Researcher: The target is a TetR/AcrR family transcriptional regulator from Actinomycetes: MHNAPSHHVPGAALSDQNPRRAPGAGPRAAGAIHDAALRLLAERGYAGLTIEAVAREAGVNKTTIYRWWPSKPALLRAALLHGGTLGIDVPDTGSLRGDLIGLTEQIAGLLTGPDTRSVVRAMASGSDAPDDELALLARDFFADRFTREQPVFRRAAERGELRPGADPMLLLDLLAGAVWVRAVLRRARLPEGFAAEVVDAVLPSFTAARPPGAGSPAPSP

The starting design is a 64-residue minibinder: PPPKTREEVIEEFLADFRQIEEDIRAEKAAEGEGDVDEEEYEENFLEFLADNRDELAAKLAAAR

Computed backbone of the complex, before any changes:
């Protein structure tokens, strides 16, 4: 059994860095590779997923994958954070209520959709072990998602819709949590209008108070 | 910066492959699979060369 060629190379780290491994970079086939990786994650779990299987599924040579993503966790991170499979369009409807309904509907769509539900559930299935690679990937995914959703709350604050000290993470957790419990834990269908119902139940605890007796009709949340 | 020499372009290409081969071996070990034998090594190199042939040729043409 022969090993790779001699690996002793003088340390010229700056000139030897491969820009193809920069975050967000990828080959022309990156979309197909990312989609295959997430599909195989859902079908086989983290332990059953291999870069070789991803290459076969995507119709590329495995060395092309390794040139851009040196390991299974690196590939899955790119697929989760930069692929389109679990993407959402962050709403800008002109109101916090409308934006949160749109976000909650998209979360519900990911958790119930035929192309996405198994991926989301597989990503969330990591263990409590401190070095569990899938759990670390999920943590990074949800942190990135929260960051991308911040413009909703910035705009709401600028419009005066949030009380001082409102906690956007708690608000999002309550909305997403209701969907997760209903769809994933209870395995129940989400009734029509569920997102709006949940938003209307949760949102009053986070909005700016109106003085009683002002005479103006309350705006729709 | 000045253009790379042809020798530098070739060494970077080979260094890239050596890193890819190390990554393949590490991933196979993590998955409990066998090591890379001579046949697989040669296949990996030929795949790498085929996928990057035009890029390598362009870099060699631009080298001093």
């Amino acid at each position: 059994m022969h090993n790779a060629p001699s690996h002793h190379v003088p340390g010229a780290a700056l000139s030897d860095q491969n820009p193809r491994r920069a975050p967000g970079a990828g080959p022309r086939a990156a979309g197909a590779i990312h989609d295959a990786a997430l599909r195989l994650l859902a079908e086989r779990g983290y332990a059953g997923l291999t870069i070789e299987a991803v290459a076969r599924e995507a119709g590329v040579n495995k060395t092309t994958i390794y040139r851009w993503w040196p390991s299974k966790p690196a590939l899955l991170r790119a697929a989760l954070l930069h692929g389109g499979t679990l993407g959402i369009d962050v709403p800008d409807t002109g109101s916090l209520r409308g934006d949160l309904i749109g976000l909650t509907e998209q979360i519900a769509g990911l958790l119930t959709g035929p192309d996405t539900r198994s991926v989301v559930r597989a990503m969330a299935s990591g263990s409590d072990a401190p070095d569990d690679e899938l759990a670390l990937l999920a943590r990074d995914f949800f942190a990135d998602r929260f960051t991308r959703e911040q413009p909703v709350f910035r705009r709401a604050a600028e419009r005066g819709e949030l009380r001082p000290g409102a906690d956007p993470m708690l608000l999002l957790d309550l909305l997403a949590g209701a969907v997760w419990v209903r769809a994933v834990l209870r395995r129940a269908r989400l009734p029509e209008g569920f997102a709006a119902e949940v938003v209307d139940a949760v949102l009053p605890s986070f909005t700016a108070a109106r003085p009683p007796g002002a005479g103006s009709p309350a705006p729709s949340p | 910066p000045p253009p790379k020499t042809r020798e530098e372009v070739i060494e970077e290409f080979l260094a890239d492959f050596r890193q890819i081969e190390e990554d393949i071996r590490a991933e196979k070990a993590a998955e409990g699979e066998g090591d890379v034998d001579e046949e697989e090594y040669e296949e990996n190199f030929l795949e790498f060369l085929a996928d990057n042939r035009d890029e390598l040729a362009a870099k060699l043409a631009a080298a001093r």

Where do they meet?

Modeller: Two binder helices lie against the target's Asn61, Thr63, Thr64 and Tyr66, with positively charged Arg20, Lys62 and Arg67 nearby. All structures and binding changes here are computed, not measured.

Researcher: Weaker or stronger: the binder with phenylalanine 48 to leucine and glutamate 55 to glutamine?

Modeller: Much weaker, in the prediction. In helix 2, Phe48 rests against target Thr63, and Glu55 forms salt bridges with target Arg20 and Arg67. The variant has no reliable pose, and losing either the ring or the charge could be responsible.

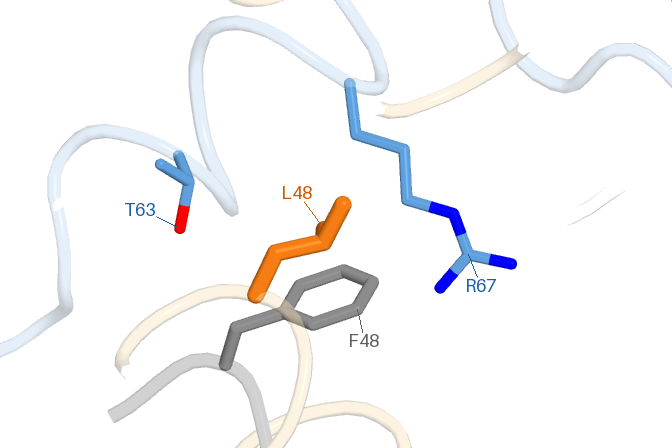
Phenylalanine 48 (gray) to leucine (orange), with target Thr63 and Arg67 (blue). These views use one predicted model apiece and draw its polar contacts as dashes; the text follows the consensus of the predictions, so the two can differ.

Researcher: Does aspartate 23 to glutamate weaken or strengthen binding?

Modeller: It weakens predicted binding. Asp23, in helix 1, pairs with target Arg21 and touches Tyr66 and Pro70. The variant cannot be placed confidently; since the charge is unchanged, extra length may be the trouble.

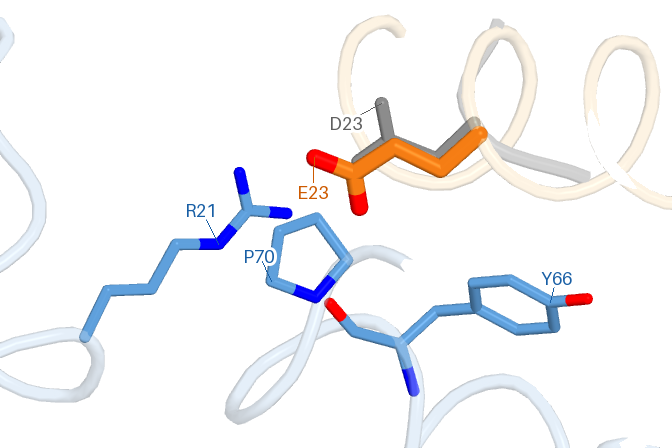
Aspartate 23 to glutamate, overlaid on the earlier pose, with target Arg21, Tyr66 and Pro70.

Researcher: Is glutamate 47 to aspartate neutral?

Modeller: No, it's predicted to be beneficial, and this becomes the working design. Both side chains touch target Asn61, but the pose shifts and binder Asn44 gains contact with target Thr63. The shorter acid may let helix 2 settle better.

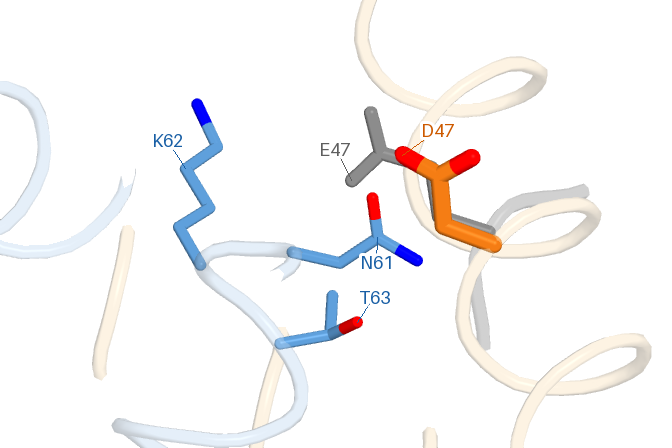
Glutamate 47 to aspartate, with target Asn61, Lys62 and Thr63.

Researcher: Is the asparagine 44 to serine variant a poorer binder than the working design?

Modeller: Yes, poorer as modelled. Asn44 sits against target Thr63, whereas serine only grazes it and Lys62, probably lacking the reach. The pose shifts, and binder Gln19 loses contact with target Arg20.

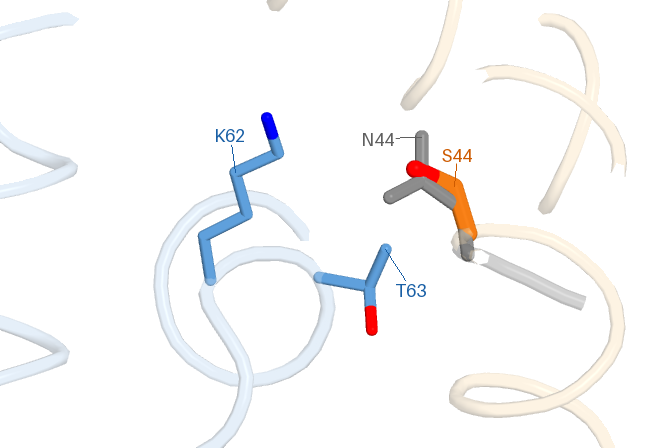
Asparagine 44 to serine, with target Lys62 and Thr63.

Researcher: So if I change glutamate 27 to threonine, does binding go down?

Modeller: No, predicted binding goes up, and the mutation is kept. Glu27, in helix 1, touches target Tyr66 and Ser71 and hydrogen-bonds to the Lys72 backbone. Threonine both touches and hydrogen-bonds to Tyr66, which may outweigh the lost contacts. Binder Gln19 leaves target Arg20 here too, so that contact seems dispensable.

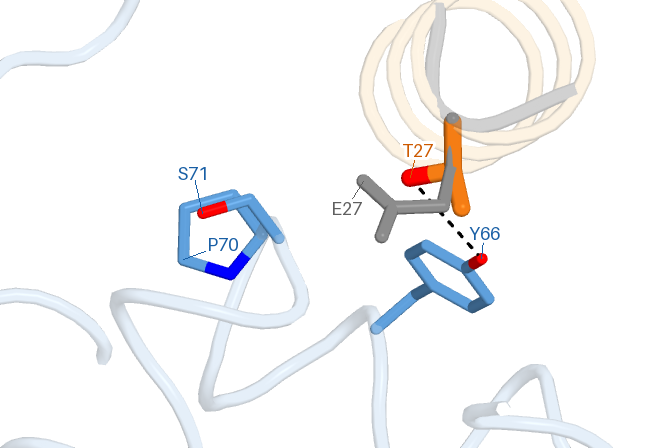
Glutamate 27 to threonine, overlaid on the new pose, with target Tyr66, Pro70 and Ser71.

Researcher: Weaker or stronger: aspartate 47 to lysine with aspartate 51 to asparagine?

Modeller: Far weaker, as computed. Asp47 touches target Asn61, and Asp51 hydrogen-bonds to target Asn61 and Thr64; the variant has no dependable pose. Removing two acids and adding a positive charge probably suits this basic site poorly, though neither mutation is isolated.

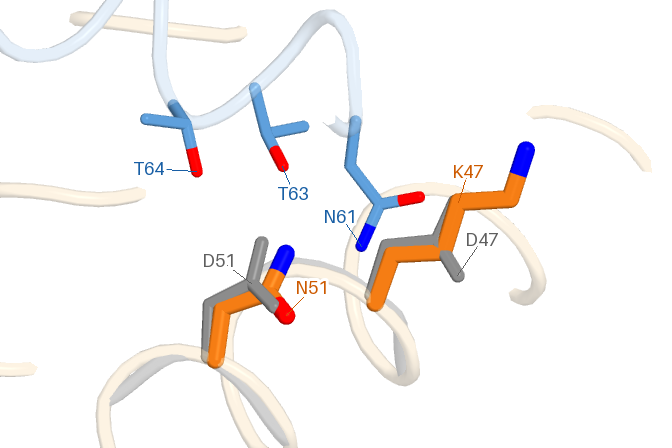
Aspartate 47 to lysine and aspartate 51 to asparagine, overlaid on the earlier pose, with target Asn61, Thr63 and Thr64.

Researcher: Does threonine 27 to isoleucine weaken or strengthen binding?

Modeller: It weakens predicted binding sharply, leaving the pose uncertain. Isoleucine branches like threonine but is larger and has no hydroxyl, suggesting that the hydrogen bond to target Tyr66, or the fit beside it, matters.

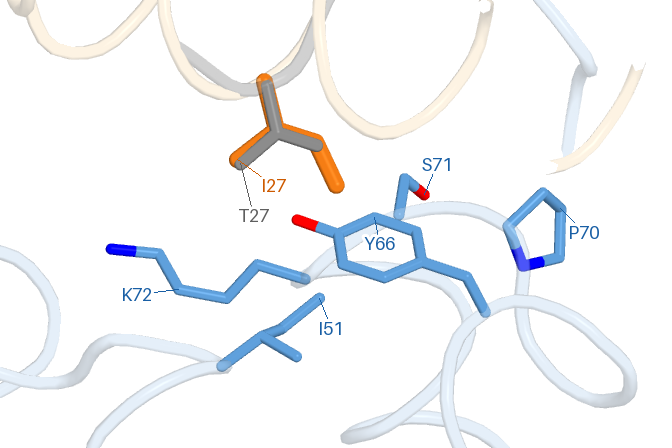
Threonine 27 to isoleucine, overlaid on the earlier pose, with target Tyr66, Pro70, Ser71 and Lys72.

Researcher: Is asparagine 44 to aspartate, with phenylalanine 45 to tryptophan, neutral?

Modeller: No, it's beneficial in the prediction, and both join the working design. Asp44 keeps the contact with target Thr63 and adds a salt bridge to Lys62. Phe45 has no steady partner, but the larger tryptophan lies along the target's N-terminal loop, Met1 to Pro5, hydrogen-bonding to the Asn3 backbone. The pose shifts, and binder Asp16, Phe17 and Tyr41 gain target Arg67, Pro5 and Ala4, respectively. Either mutation, or both, could supply the benefit.

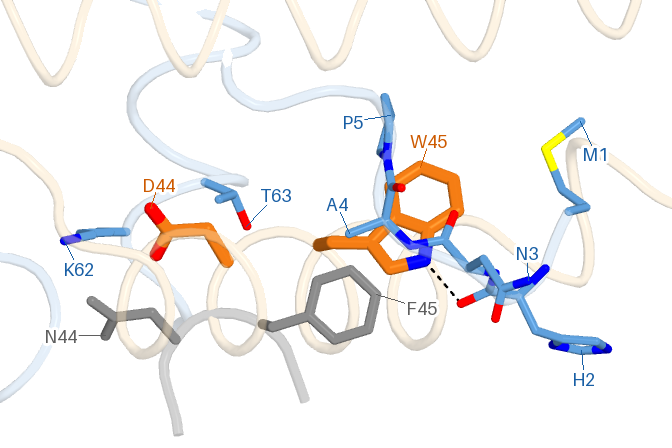
Asparagine 44 to aspartate and phenylalanine 45 to tryptophan, with target Met1 to Pro5, Lys62 and Thr63.

Researcher: Does phenylalanine 13 to methionine, with phenylalanine 48 to threonine, make a poorer binder?

Modeller: Yes, far poorer as modelled, with no trustworthy pose. Phe13 has no steady target contact, and Phe48 now only brushes target Thr63 and Arg67, so contacts don't explain it. The rings might support the binder's own fold.

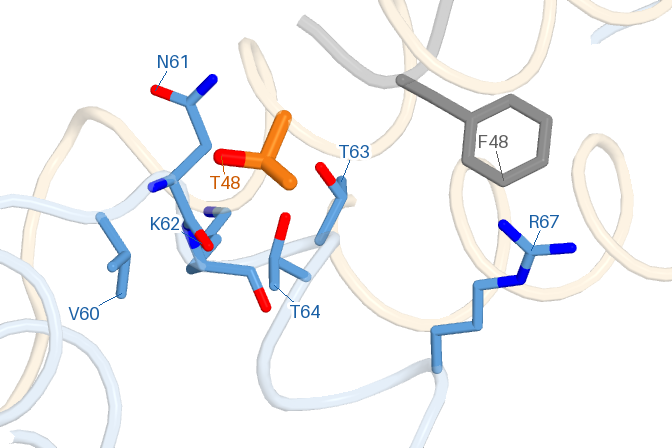
Phenylalanine 48 to threonine, overlaid on the earlier pose, with target Val60 to Thr64 and Arg67.

Researcher: If I introduce tyrosine 41 to leucine and glutamate 55 to tyrosine, does binding go down?

Modeller: Yes, predicted binding drops steeply. Tyr41 lies against target Ala4, Pro5 and His7 and hydrogen-bonds to the Pro5 and Ser6 backbone. Leucine's side chain cannot make those bonds, nor can tyrosine replace Glu55's salt bridges. No convincing pose emerges.

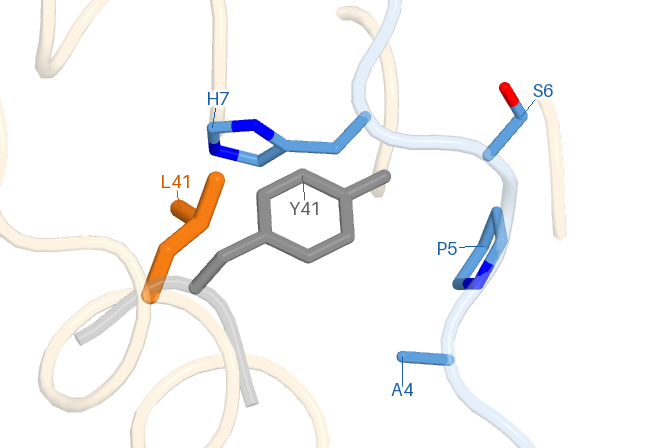
Tyrosine 41 to leucine, overlaid on the earlier pose, with target Ala4 to His7.

Researcher: Weaker or stronger: aspartate 44 to lysine?

Modeller: Much weaker, as computed, with no reliable placement. Asp44 pairs with target Lys62 and touches Thr63, so lysine probably turns attraction into repulsion.

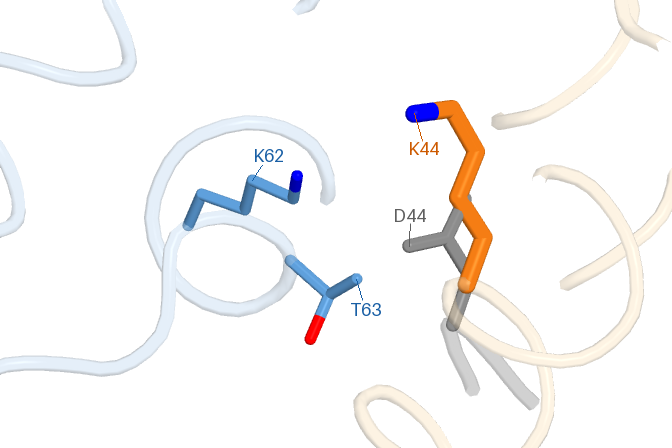
Aspartate 44 to lysine, with target Lys62 and Thr63.

Researcher: Does leucine 14 to methionine, with glutamate 55 to proline, weaken or strengthen binding?

Modeller: It weakens predicted binding. Binder Leu14 grazes target Pro5 and Glu55 holds two target arginines, but neither replacement makes steady contact. The pose shifts, separating binder Phe17 from target Pro5, and binder Tyr41 and Trp45 from target Ala4. Proline removes a charge and may also distort helix 2.

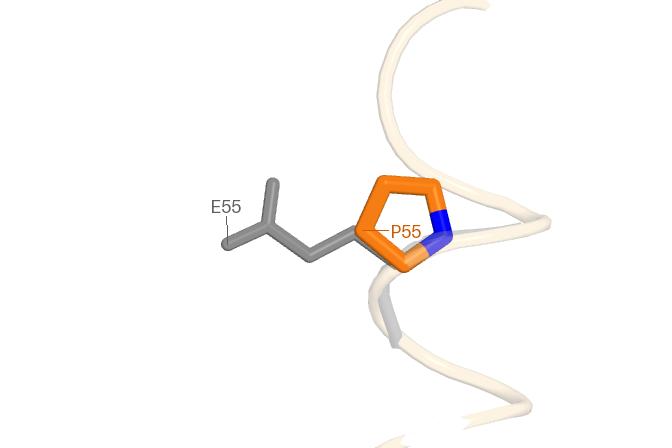
Glutamate 55 to proline, overlaid on the new pose.

Researcher: Is glutamate 55 to tyrosine neutral on its own?

Modeller: No, it's predicted to be detrimental. Salt bridges to target Arg20 and Arg67 give way to contacts with target Leu14 and Ser15. In the shifted pose, binder Phe13 and Phe48 also reach that leucine, and binder Asp23 pairs with target Arg20, but the contacts gained earlier by binder Asp16, Phe17 and Tyr41 disappear. The decline is smaller than in the round that also changes Tyr41, suggesting that leucine there adds its own cost.

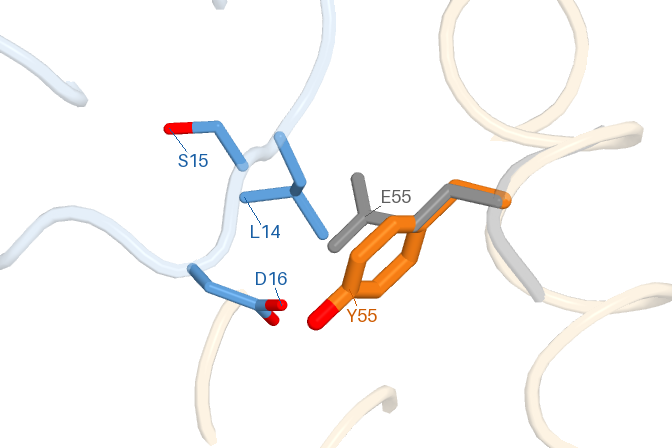
Glutamate 55 to tyrosine, overlaid on the new pose, with target Leu14, Ser15 and Asp16.

Researcher: Does leucine 14 to methionine alone make a poorer binder?

Modeller: No, about equivalent as modelled, and it isn't kept. Methionine meets target Pro5 more fully, while binder Asp16 loses its salt bridge to target Arg67. This points to proline as the liability in the earlier pairing.

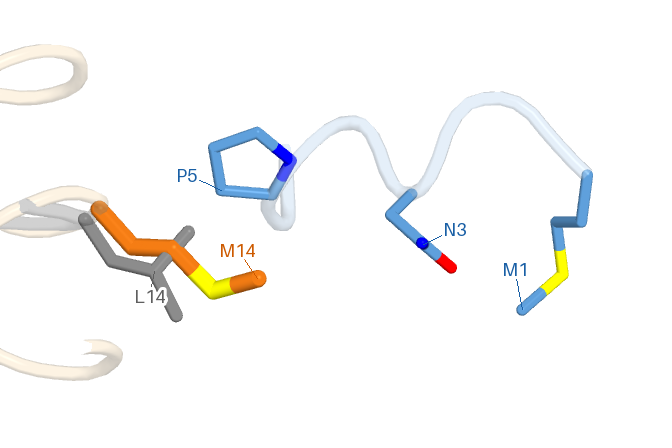
Leucine 14 to methionine, with target Met1, Asn3 and Pro5.

Researcher: If I introduce just phenylalanine 48 to leucine, does binding go down?

Modeller: Yes, predicted binding falls sharply, and the pose becomes uncertain. Phe48's faint contacts with target Thr63 and Arg67 don't account for that. Every round removing this ring fares badly, so it may brace the binder's helices.

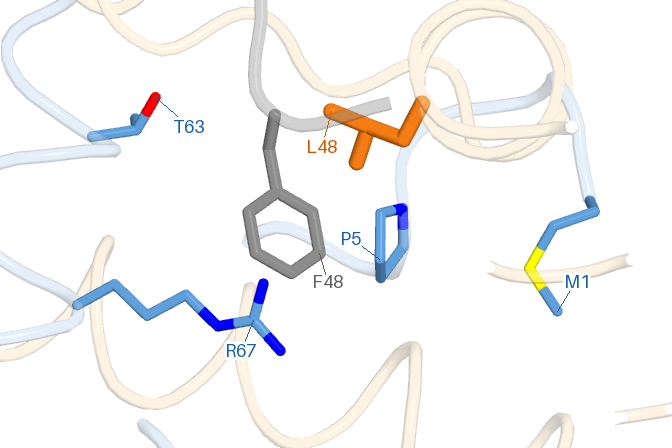
Phenylalanine 48 to leucine, overlaid on the earlier pose, with target Met1, Pro5, Thr63 and Arg67.

Researcher: Weaker or stronger: glutamate 22 to valine?

Modeller: Neither, in the prediction, so the working design stands. Glu22, in helix 1, only skims target Pro10 and Gly11, and valine makes no steady contact, suggesting a peripheral position.

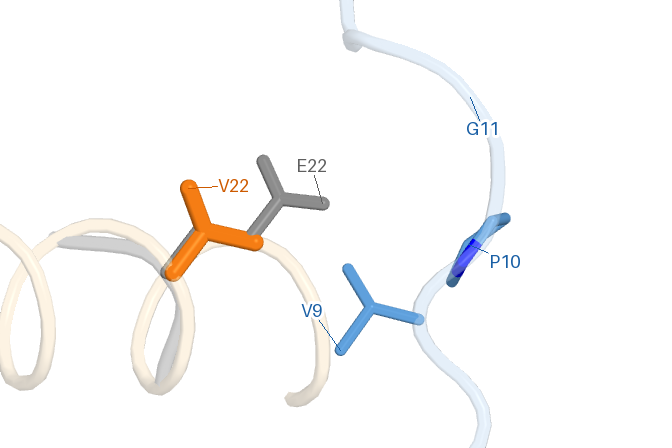
Glutamate 22 to valine, with target Val9, Pro10 and Gly11.

Researcher: Which design is best overall?

Modeller: The one carrying Thr27, Asp44, Trp45 and Asp47, predicted to bind far better than the start, with a confidently modelled interface: PPPKTREEVIEEFLADFRQIEEDIRATKAAEGEGDVDEEEYEEDWLDFLADNRDELAAKLAAAR

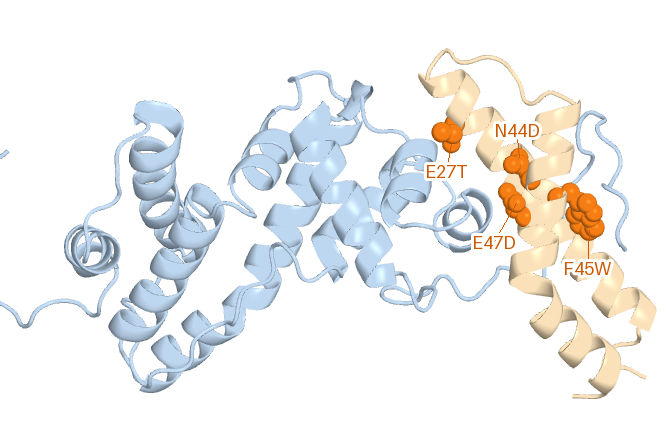
The final complex, with the target pale blue, the binder pale orange and the changed side chains as orange spheres.

Researcher: What does this target want from a binder?

Modeller: The predictions favor an acidic face on helix 2: Asp44 for target Lys62, Glu55 for target Arg20 and Arg67, and the short Asp47 beside target Asn61, where binder Asp51 also hydrogen-bonds. On helix 1, they favor small, hydroxyl-bearing Thr27 at target Tyr66, which binder Ile20 and Ile24 also cover, and aspartate over glutamate at 23. They also favor aromatics: binder Tyr41 and Trp45 along the target's N-terminal loop, though neither is tested alone, and binder Phe48 despite its slight contact.

They disfavor lysine on the acidic face, serine at 44, isoleucine at 27, tyrosine or proline at 55, and losing the ring at 48.